# Residue Choices at a Minibinder Interface with a DUF982 Domain

The target is a DUF982 domain-containing protein from Hyphomicrobiales.

Target sequence: MDYLHFFSPVRISRGQGHPVEEVDNVAEAMVFLRKWPTGRRGPVYQCALNCCAAALSGQMSAEEARKAFTGFARITRLLDDDMALPVAGENRADIYALRR

Starting binder sequence: MSREVFIEILEELLEIAEENGLSDEDREIIREEIQLVRDNPNYDFRVTRNIAKTVRKWFRKGRDPREVIRAFREFIRAVR

Backbone model:
Amino acid sequence: MDYLHFFSPVRISRGQGHPVEEVDNVAEAMVFLRKWPTGRRGPVYQCALNCCAAALSGQMSAEEARKAFTGFARITRLLDDDMALPVAGENRADIYALRR
Amino acid sequence: MSREVFIEILEELLEIAEENGLSDEDREIIREEIQLVRDNPNYDFRVTRNIAKTVRKWFRKGRDPREVIRAFREFIRAVR
Repeated sequence: MDYLHFFSPVRISRGQGHPVEEVDNVAEAMVFLRKWPTGRRGPVYQCALNCCAAALSGQMSAEEARKAFTGFARITRLLDDDMALPVAGENRADIYALRR
Repeated sequence: MSREVFIEILEELLEIAEENGLSDEDREIIREEIQLVRDNPNYDFRVTRNIAKTVRKWFRKGRDPREVIRAFREFIRAVR
């Protein structure tokens, strides 16, 4: 609680060849977001960044920031769990399934 | 006031979805959020309010309404 620690870490998988990363607190989530590619910073990224920043300034709880960061991670398919959202983000195959 | 502002934003997103022919699912998730806010005085909507405000801002700056409403729906589903 003192450093905005999450009750459980958010586990990040970037794919094959990369170790699973554990994000344990808001500051670590913020570091992760600041490294995210500039061309992939849409509204979901911005929401996660805003919520993490609000938590660091005392305007949100660490768990609220975790919720937003987890949502960002789920949509961008970063979560290392047994059930990631199969179609998340703006560029998924089902987004293009009804192409003209 | 905060609840009322959030509902106004959600109503604007619903109008955007209707005017641009987005799916029933896109519209329904917005209606559900409005109902949750209206029916539950203790509903903690800070995270969902942030995405709603962000999506509205991007729409007002000229982003494709289908993309921004879809981003809203995907985020709401991801955090519920």

Every structure and every binding outcome described here was computed by a model; none was measured in the laboratory.

## Binder helix 4, from the target's R99 to its G71–I75 stretch

The first candidate carried E67Q. In the starting design, E67 sat on the binder's helix 4 and made no steady contact with the target. With E67Q engineered into the binder, the target was predicted to find it a tighter partner, and the mutation was carried into the current lead. Q67 made only a marginal contact with the target's R99. That explains little, since losing a negative charge near an arginine would not obviously help.

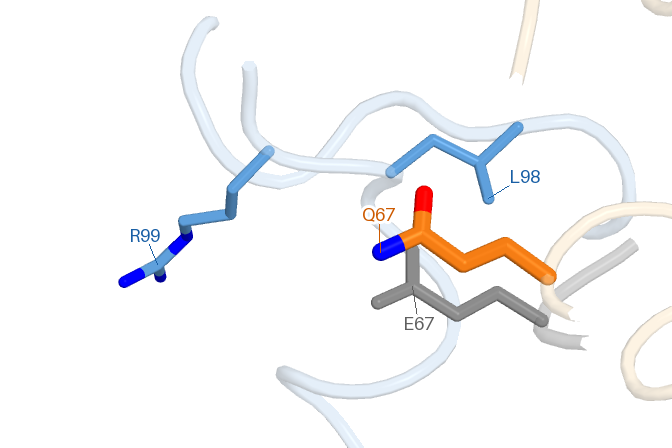
E67Q, with the old side chain in gray, the new one in orange and the target's L98 and R99 in blue. In every panel, a dashed line is a polar contact in that particular model; the text follows the consensus of the predictions, so the two can differ.

The next candidate was A78Q, further along helix 4. A78 packed against the target's G71, R74 and I75, and its backbone hydrogen-bonded to R74. In terms of binding the target, A78Q was predicted to make the binder far inferior to the current lead, which stayed unchanged. The model found no arrangement of the complex it could trust, so there were no new contacts to read. Glutamine is much larger than alanine, and probably did not fit so close to the target.

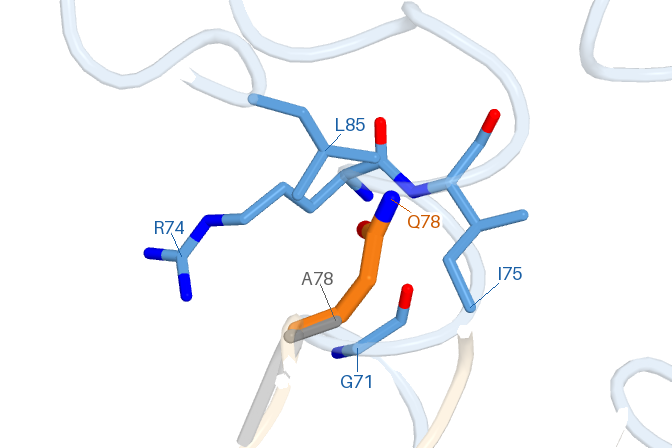
A78Q laid onto the earlier design's pose, with the target's G71, R74, I75 and L85.

## The binder loop facing the target's E64

D44I changed a loop residue just before helix 3. D44 lay close to the target's E64, so two negative charges faced each other. With D44I, predicted binding weakened severely, and the lead was kept. The modelled complex lost its defined placement. Isoleucine removed the like charge, but it probably put a greasy side chain where the target offers a charged one.

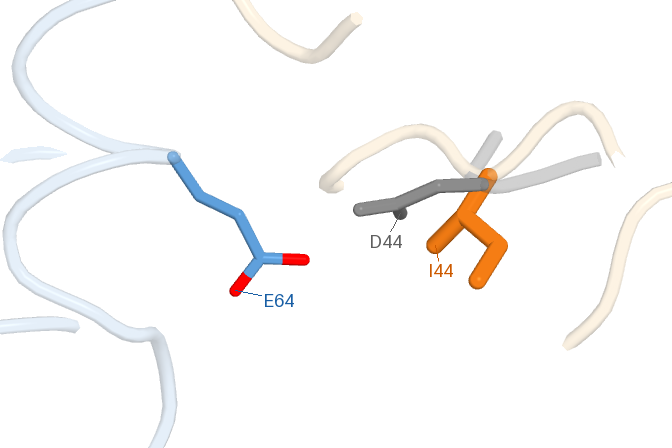
D44I laid onto the earlier design's pose, with the target's E64.

D44Y was tried at the same position, again replacing the aspartate that sat near E64. Variant D44Y behaved, by prediction, as a badly compromised binder, and the lead stood. Once more no reliable placement emerged. Tyrosine has a polar hydroxyl, but like isoleucine it is far bulkier than aspartate, and that bulk may have been the difficulty.

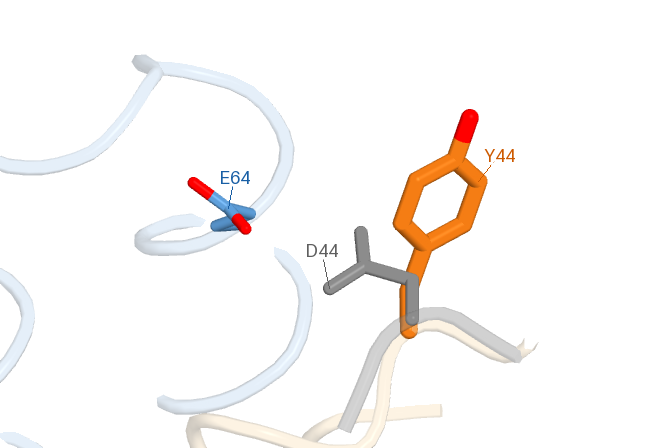
D44Y laid onto the earlier design's pose, with the target's E64.

## Binder helix 4 against the target's V44, C47 and A68

One candidate combined R63N + F75Y + A78G. R63, in the loop before helix 4, packed against the target's R100 despite the like charge. F75 packed against the target's V44, C47, A68, G71 and I75, while A78 held its place beside G71, R74 and I75. Following R63N + F75Y + A78G, the complex with the target was predicted to be far less stable, and the lead did not change. None of the three new residues could be placed with confidence. Tyrosine's hydroxyl may have suited the largely nonpolar surroundings of F75 poorly, but the combination cannot show which mutation did the harm.

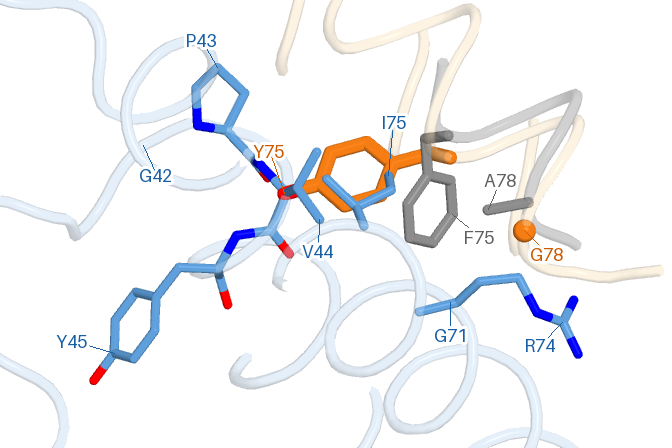
F75Y and A78G laid onto the earlier design's pose, with the target's G42, P43, V44, Y45, G71, R74 and I75.

## Binder helix 3 over the target's C47 and C51

N50R altered the middle of the binder's helix 3, where N50 packed against the target's C47 and C51. With N50R engineered into the binder, the target was predicted to find it a much looser partner; the lead was retained. The model could not settle on a position for the complex. Arginine is long and charged, and the space beside two small cysteines probably had little room for it.

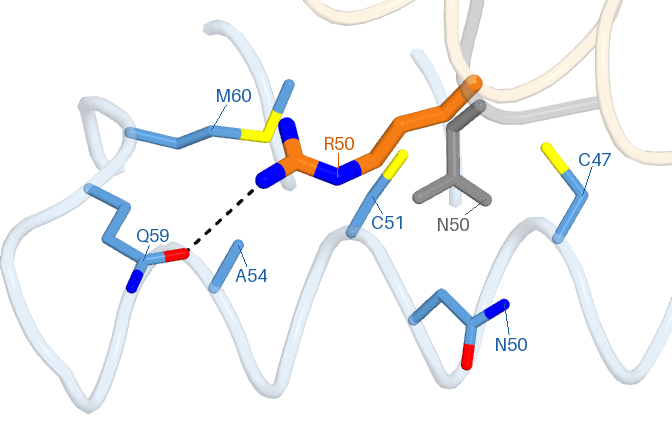
N50R, with the target's C47, N50, C51, A54, Q59 and M60.

## Binder helix 4 near the target's P43, Y96 and L98

The next candidate joined R63F + V68T + A71V. R63 still packed against the target's R100, V68 made no steady contact with the target, and A71 packed against the target's P43 and Y96. In terms of binding the target, R63F + V68T + A71V was predicted to make the binder far inferior to the current lead, which remained in place. F63 now packed against the target's L98 and R99, T68 only grazed L98, and V71 swapped its old contacts for L98. Elsewhere, the binder's E74 lost its salt bridge with the target's R92, and A78 lost G71 and I75. The binder's N50 gained packing and a hydrogen bond with the target's own N50. The bulkier residues may have displaced helix 4, though no single mutation can be blamed.

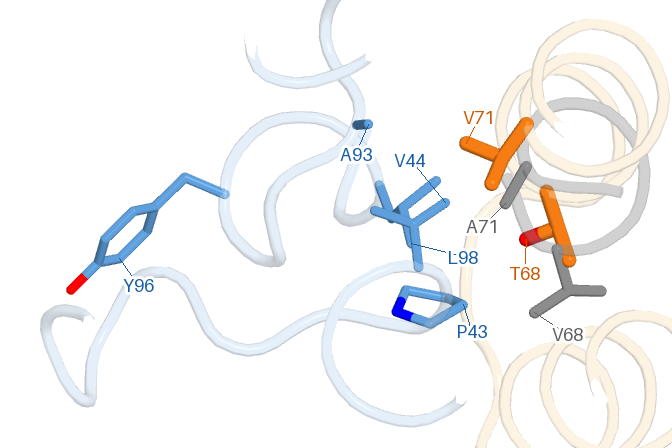
A71V and V68T, with the target's P43, V44, A93, Y96 and L98.

F75L tested the helix 4 phenylalanine alone. F75 packed against the target's V44, C47, A68, G71 and I75. With F75L, predicted binding weakened severely, so the phenylalanine stayed in the lead. The modelled complex again lacked a dependable arrangement. Leucine is nonpolar too, but it is smaller and lacks the aromatic ring, so it probably filled the space less completely.

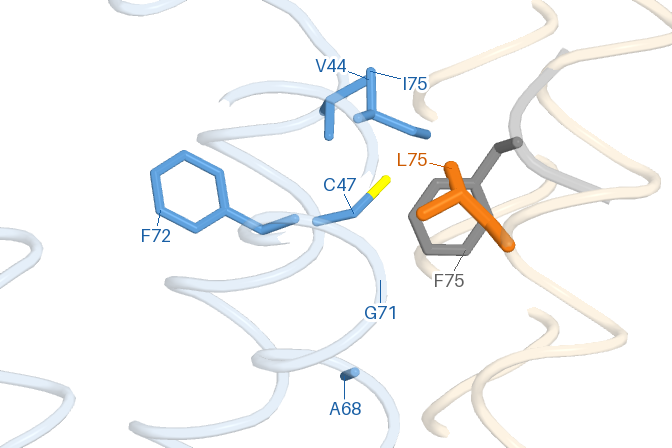
F75L, with the target's V44, C47, A68, G71, F72 and I75.

## Binder helix 3 beside the target's N50

T48S + N50V + Q67E returned to helix 3 and also restored the original glutamate at position 67. T48 had no steady target contact, the binder's N50 packed against the target's C47 and C51, and Q67 lightly met R99. Variant T48S + N50V + Q67E behaved, by prediction, as a badly compromised binder, and the lead was kept. S48 still made no steady contact and E67 still only brushed R99, while V50 packed against the target's N50 and C51. T54 gained packing on C47 and a hydrogen bond to the target's N50, but V47 lost K67 and A68, and I51 lost P43. Valine's inability to hydrogen-bond through its side chain may have mattered, but three mutations were mixed here.

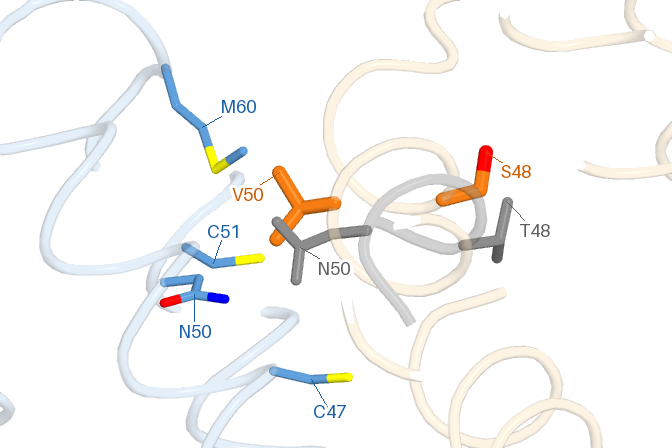
N50V and T48S, with the target's C47, N50, C51 and M60.

N50V was then made alone, again replacing the asparagine that packed against C47 and C51. Following N50V, the complex with the target was predicted to be far less stable, and the lead held. No trustworthy placement was found. This mutation was therefore harmful enough by itself in the model. Valine is close to asparagine in size, so the loss of polarity is the likelier reason.

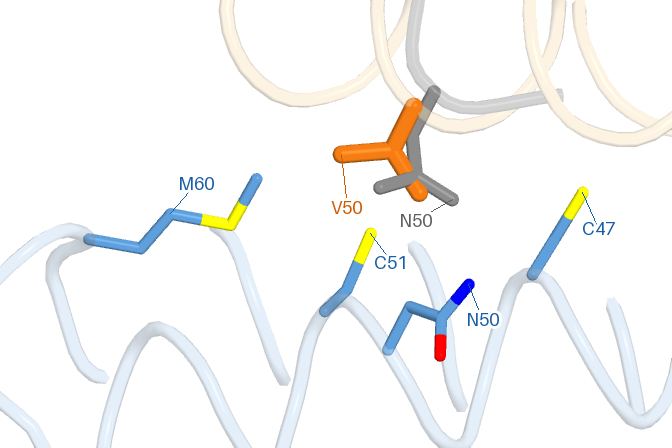
N50V, with the target's C47, N50, C51 and M60.

## The binder loop near the target's R100

R63Q changed the loop arginine that packed against the target's R100 while sharing its positive charge. With R63Q engineered into the binder, the target was predicted to find it an essentially unchanged partner, so the lead kept R63. Q63 made only slight contact with the target's L98 and R99, and the binder's V55 gained packing on P43. Relief from the like charge may have roughly offset the lost packing.

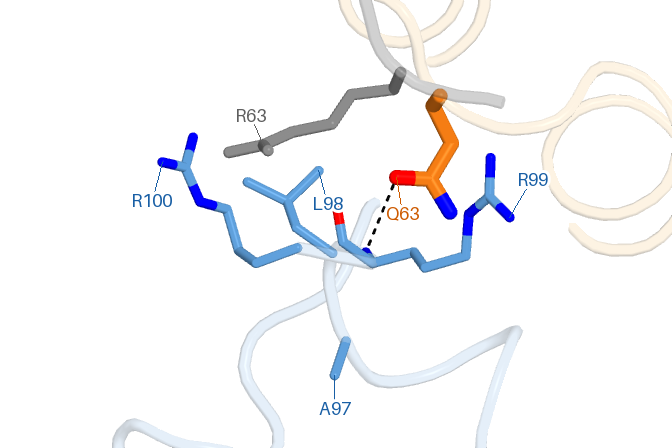
R63Q, with the target's A97, L98, R99 and R100.

## Binder helix 3 against the target's P43 and V44

I51M was made in helix 3, where I51 packed against the target's P43 and C47. In terms of binding the target, I51M was predicted to make the binder superior to the current lead, and it was carried forward. M51 kept both contacts and added V44. The binder's V47 also gained C51, while F75 lost G71. Methionine's longer, flexible nonpolar side chain probably allowed the extra reach.

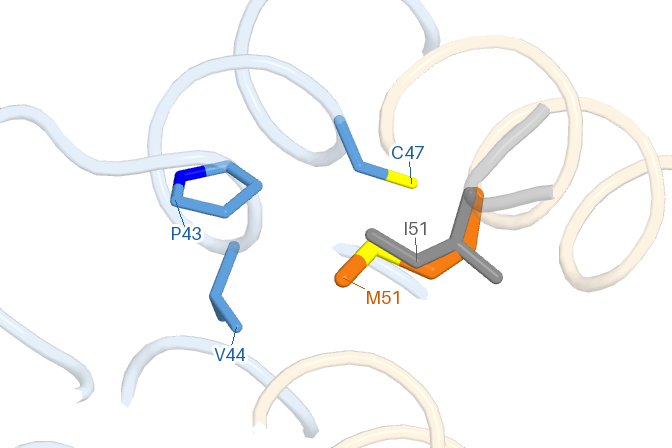
I51M, with the target's P43, V44 and C47.

## Binder helix 4 from R73 to V79

R73Q replaced a helix 4 arginine that had no steady contact with the target. With R73Q, predicted binding weakened, though not drastically, and the lead was unchanged. Q73 made no steady contact either; the only recorded loss was A78's packing on G71. The contacts give no clear reason for the decline.

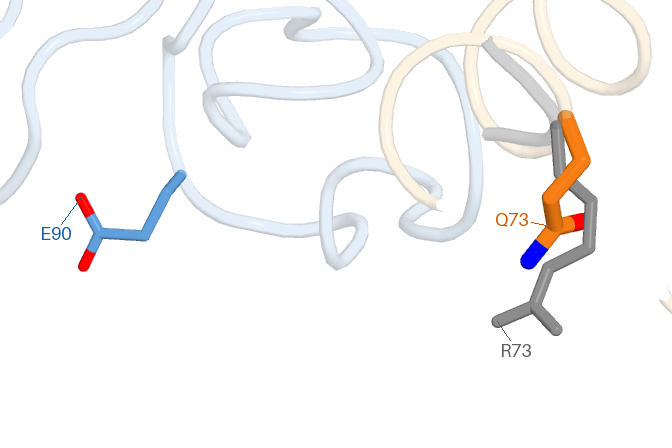
R73Q, with the target's E90.

V79D came next, near the end of helix 4, where V79 packed against the target's K67. Variant V79D behaved, by prediction, as a badly compromised binder, and the lead kept its valine. The model gave no reliable pose. Aspartate's charge is opposite to that of K67, yet any attraction was apparently not enough to replace the valine's nonpolar packing.

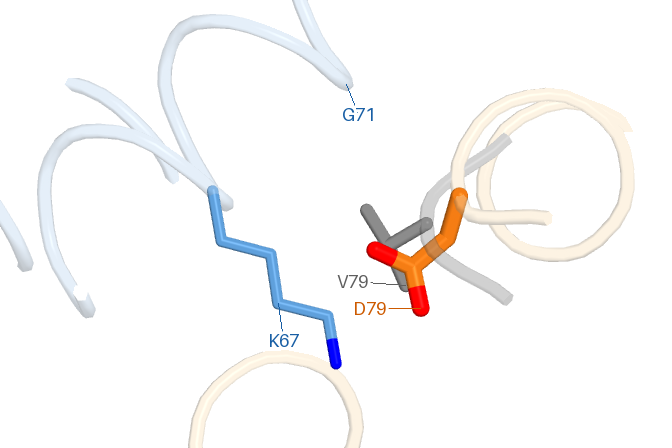
V79D, with the target's K67 and G71.

F75W revisited the phenylalanine, which in the current lead packed against the target's V44, C47, A68 and I75. Following F75W, the complex with the target was predicted to be far less stable, and F75 was retained. The modelled partners again failed to settle together. Tryptophan keeps the aromatic character but is larger, and was probably too bulky for this site.

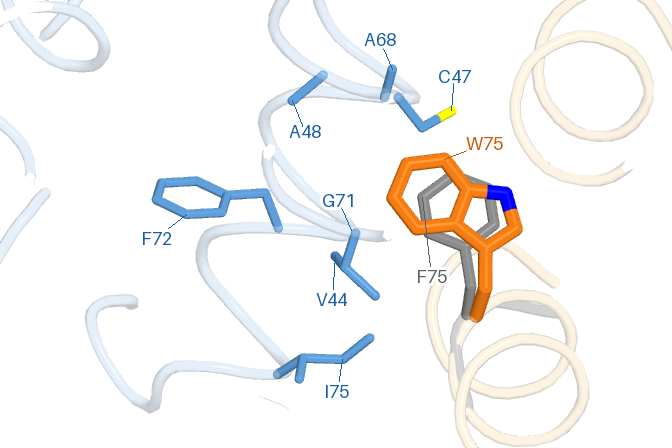
F75W laid onto the earlier design's pose, with the target's V44, C47, A48, A68, G71, F72 and I75.

## Binder helices 3 and 4 together

V47I + N50I + Q67Y changed both helices. V47 packed against the target's C51, E64, K67 and A68; N50 against C47 and C51; and Q67 against L98. With V47I + N50I + Q67Y engineered into the binder, the target was predicted to find it a looser partner, and the lead remained. I47 lost E64 but kept its other contacts, and I50 kept both of its own. Y67 packed against the target's P43, D94 and I95, and its side chain hydrogen-bonded to the backbone of A97. A78 lost R74. The loss of asparagine's polarity may have outweighed these gains, but the three effects cannot be separated.

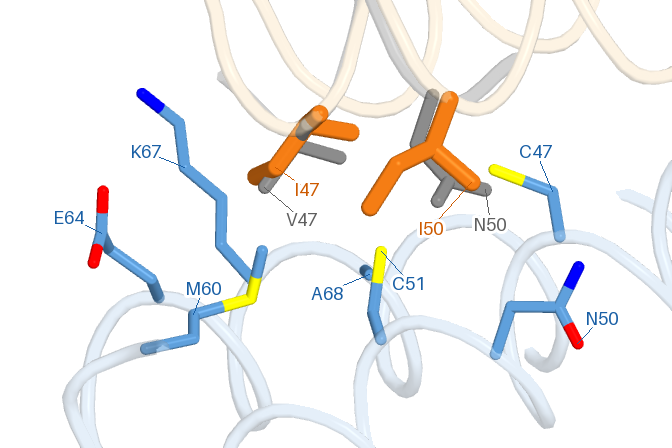
V47I and N50I, with the target's C47, N50, C51, M60, E64, K67 and A68.

F75L was tried again, now in a lead that carried both Q67 and M51. F75 still packed against the target's V44, C47, A68 and I75. In terms of binding the target, F75L was predicted to make the binder far inferior to the current lead, which kept its phenylalanine. As before, no dependable arrangement appeared. The longer M51 nearby evidently did not make up for the smaller leucine.

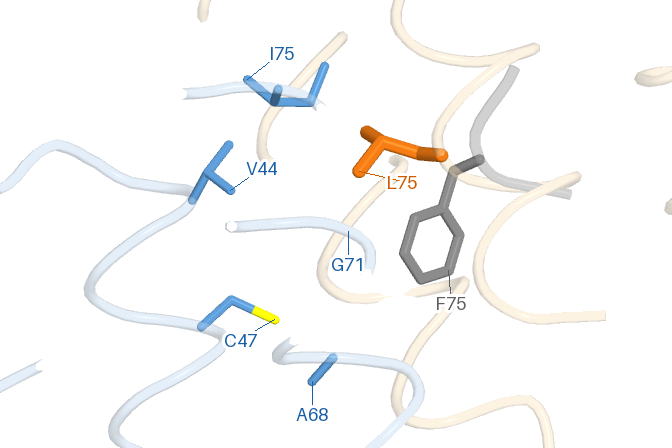
F75L in the later lead, with the target's V44, C47, A68, G71 and I75.

## The binder's 44 loop, helix 3 and the end of helix 4

D44N + T54V + V79I touched three separate places. D44 faced the target's E64 with a like charge, T54 packed against the target's P43 and Q46, and V79 packed against K67. With D44N + T54V + V79I, predicted binding improved, and all three mutations entered the lead. N44 hydrogen-bonded to E64, V54 added C47 to its contacts, and I79 still packed against K67. The binder's N50 gained packing and a hydrogen bond with the target's N50, and F75 regained G71. R46 lost its side chain's hydrogen bond to the backbone of Q59. Removing the like charge at position 44 is a plausible help, but the gain cannot be divided among the three mutations.

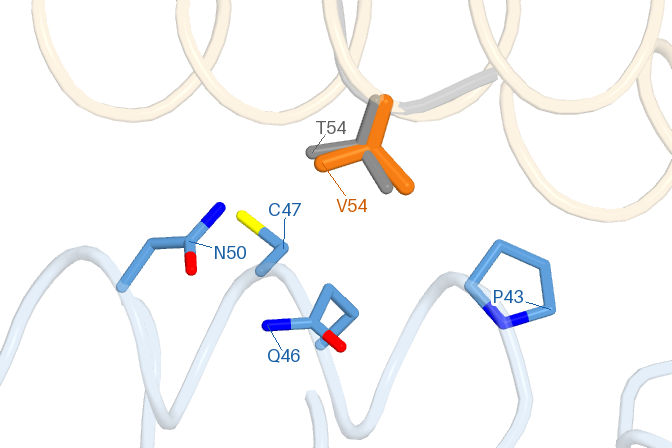
T54V, with the target's P43, Q46, C47 and N50.

## The complete interface

This last lead was the overall best. It carried D44N, I51M, T54V, E67Q and V79I, and was predicted to bind far better than the starting design.

Final binder sequence: MSREVFIEILEELLEIAEENGLSDEDREIIREEIQLVRDNPNYNFRVTRNMAKVVRKWFRKGRDPRQVIRAFREFIRAIR

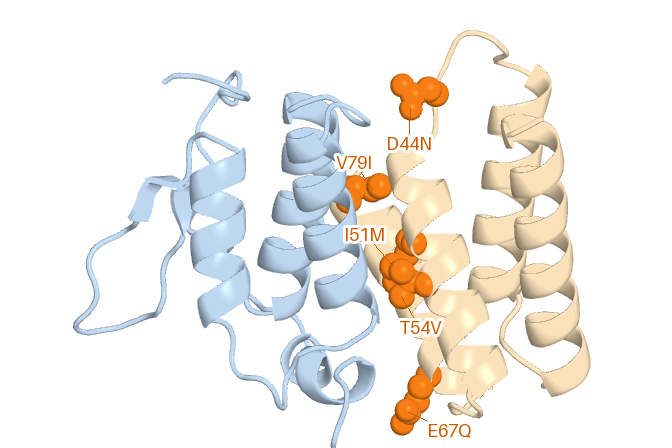
The whole final complex, with the target in pale blue, the binder in pale orange and the side chains that differ from the start as orange spheres.

## What this target wants from a binder

The predictions favor a nonpolar core built from both binder helices. Position 75 is its most thoroughly tested point: phenylalanine was preferred over leucine and tryptophan, and tyrosine failed in a combination. It should meet the target's V44, C47, A68, G71 and I75. Position 51 favors methionine, which reaches P43, V44 and C47. Valine at 54 is promising, though it was tested only alongside other mutations.

Position 50 favors asparagine beside the target's C47, N50 and C51. Arginine and valine each failed alone, and isoleucine appeared in a weaker combination. Position 78 needs a small residue: alanine was favored over glutamine, while glycine remains unresolved because it was tested only in company.

Near the target's E64, position 44 should avoid bulky isoleucine or tyrosine. Asparagine looks better than aspartate there, with the doubt that comes from a joint test. The salt bridge from R46 to E64 is worth keeping, although R46 itself was never varied. At position 79, the predictions favor a nonpolar side chain against K67 over aspartate; isoleucine's advantage over valine was not isolated.

Around the edges, glutamine is favored over glutamate at 67 and arginine over glutamine at 73, both for reasons the contacts leave unclear. Position 63 tolerated either arginine or glutamine. Above all, the predictions warn against oversized or charged residues in the tight central contacts, and against assuming that more contacts mean stronger binding.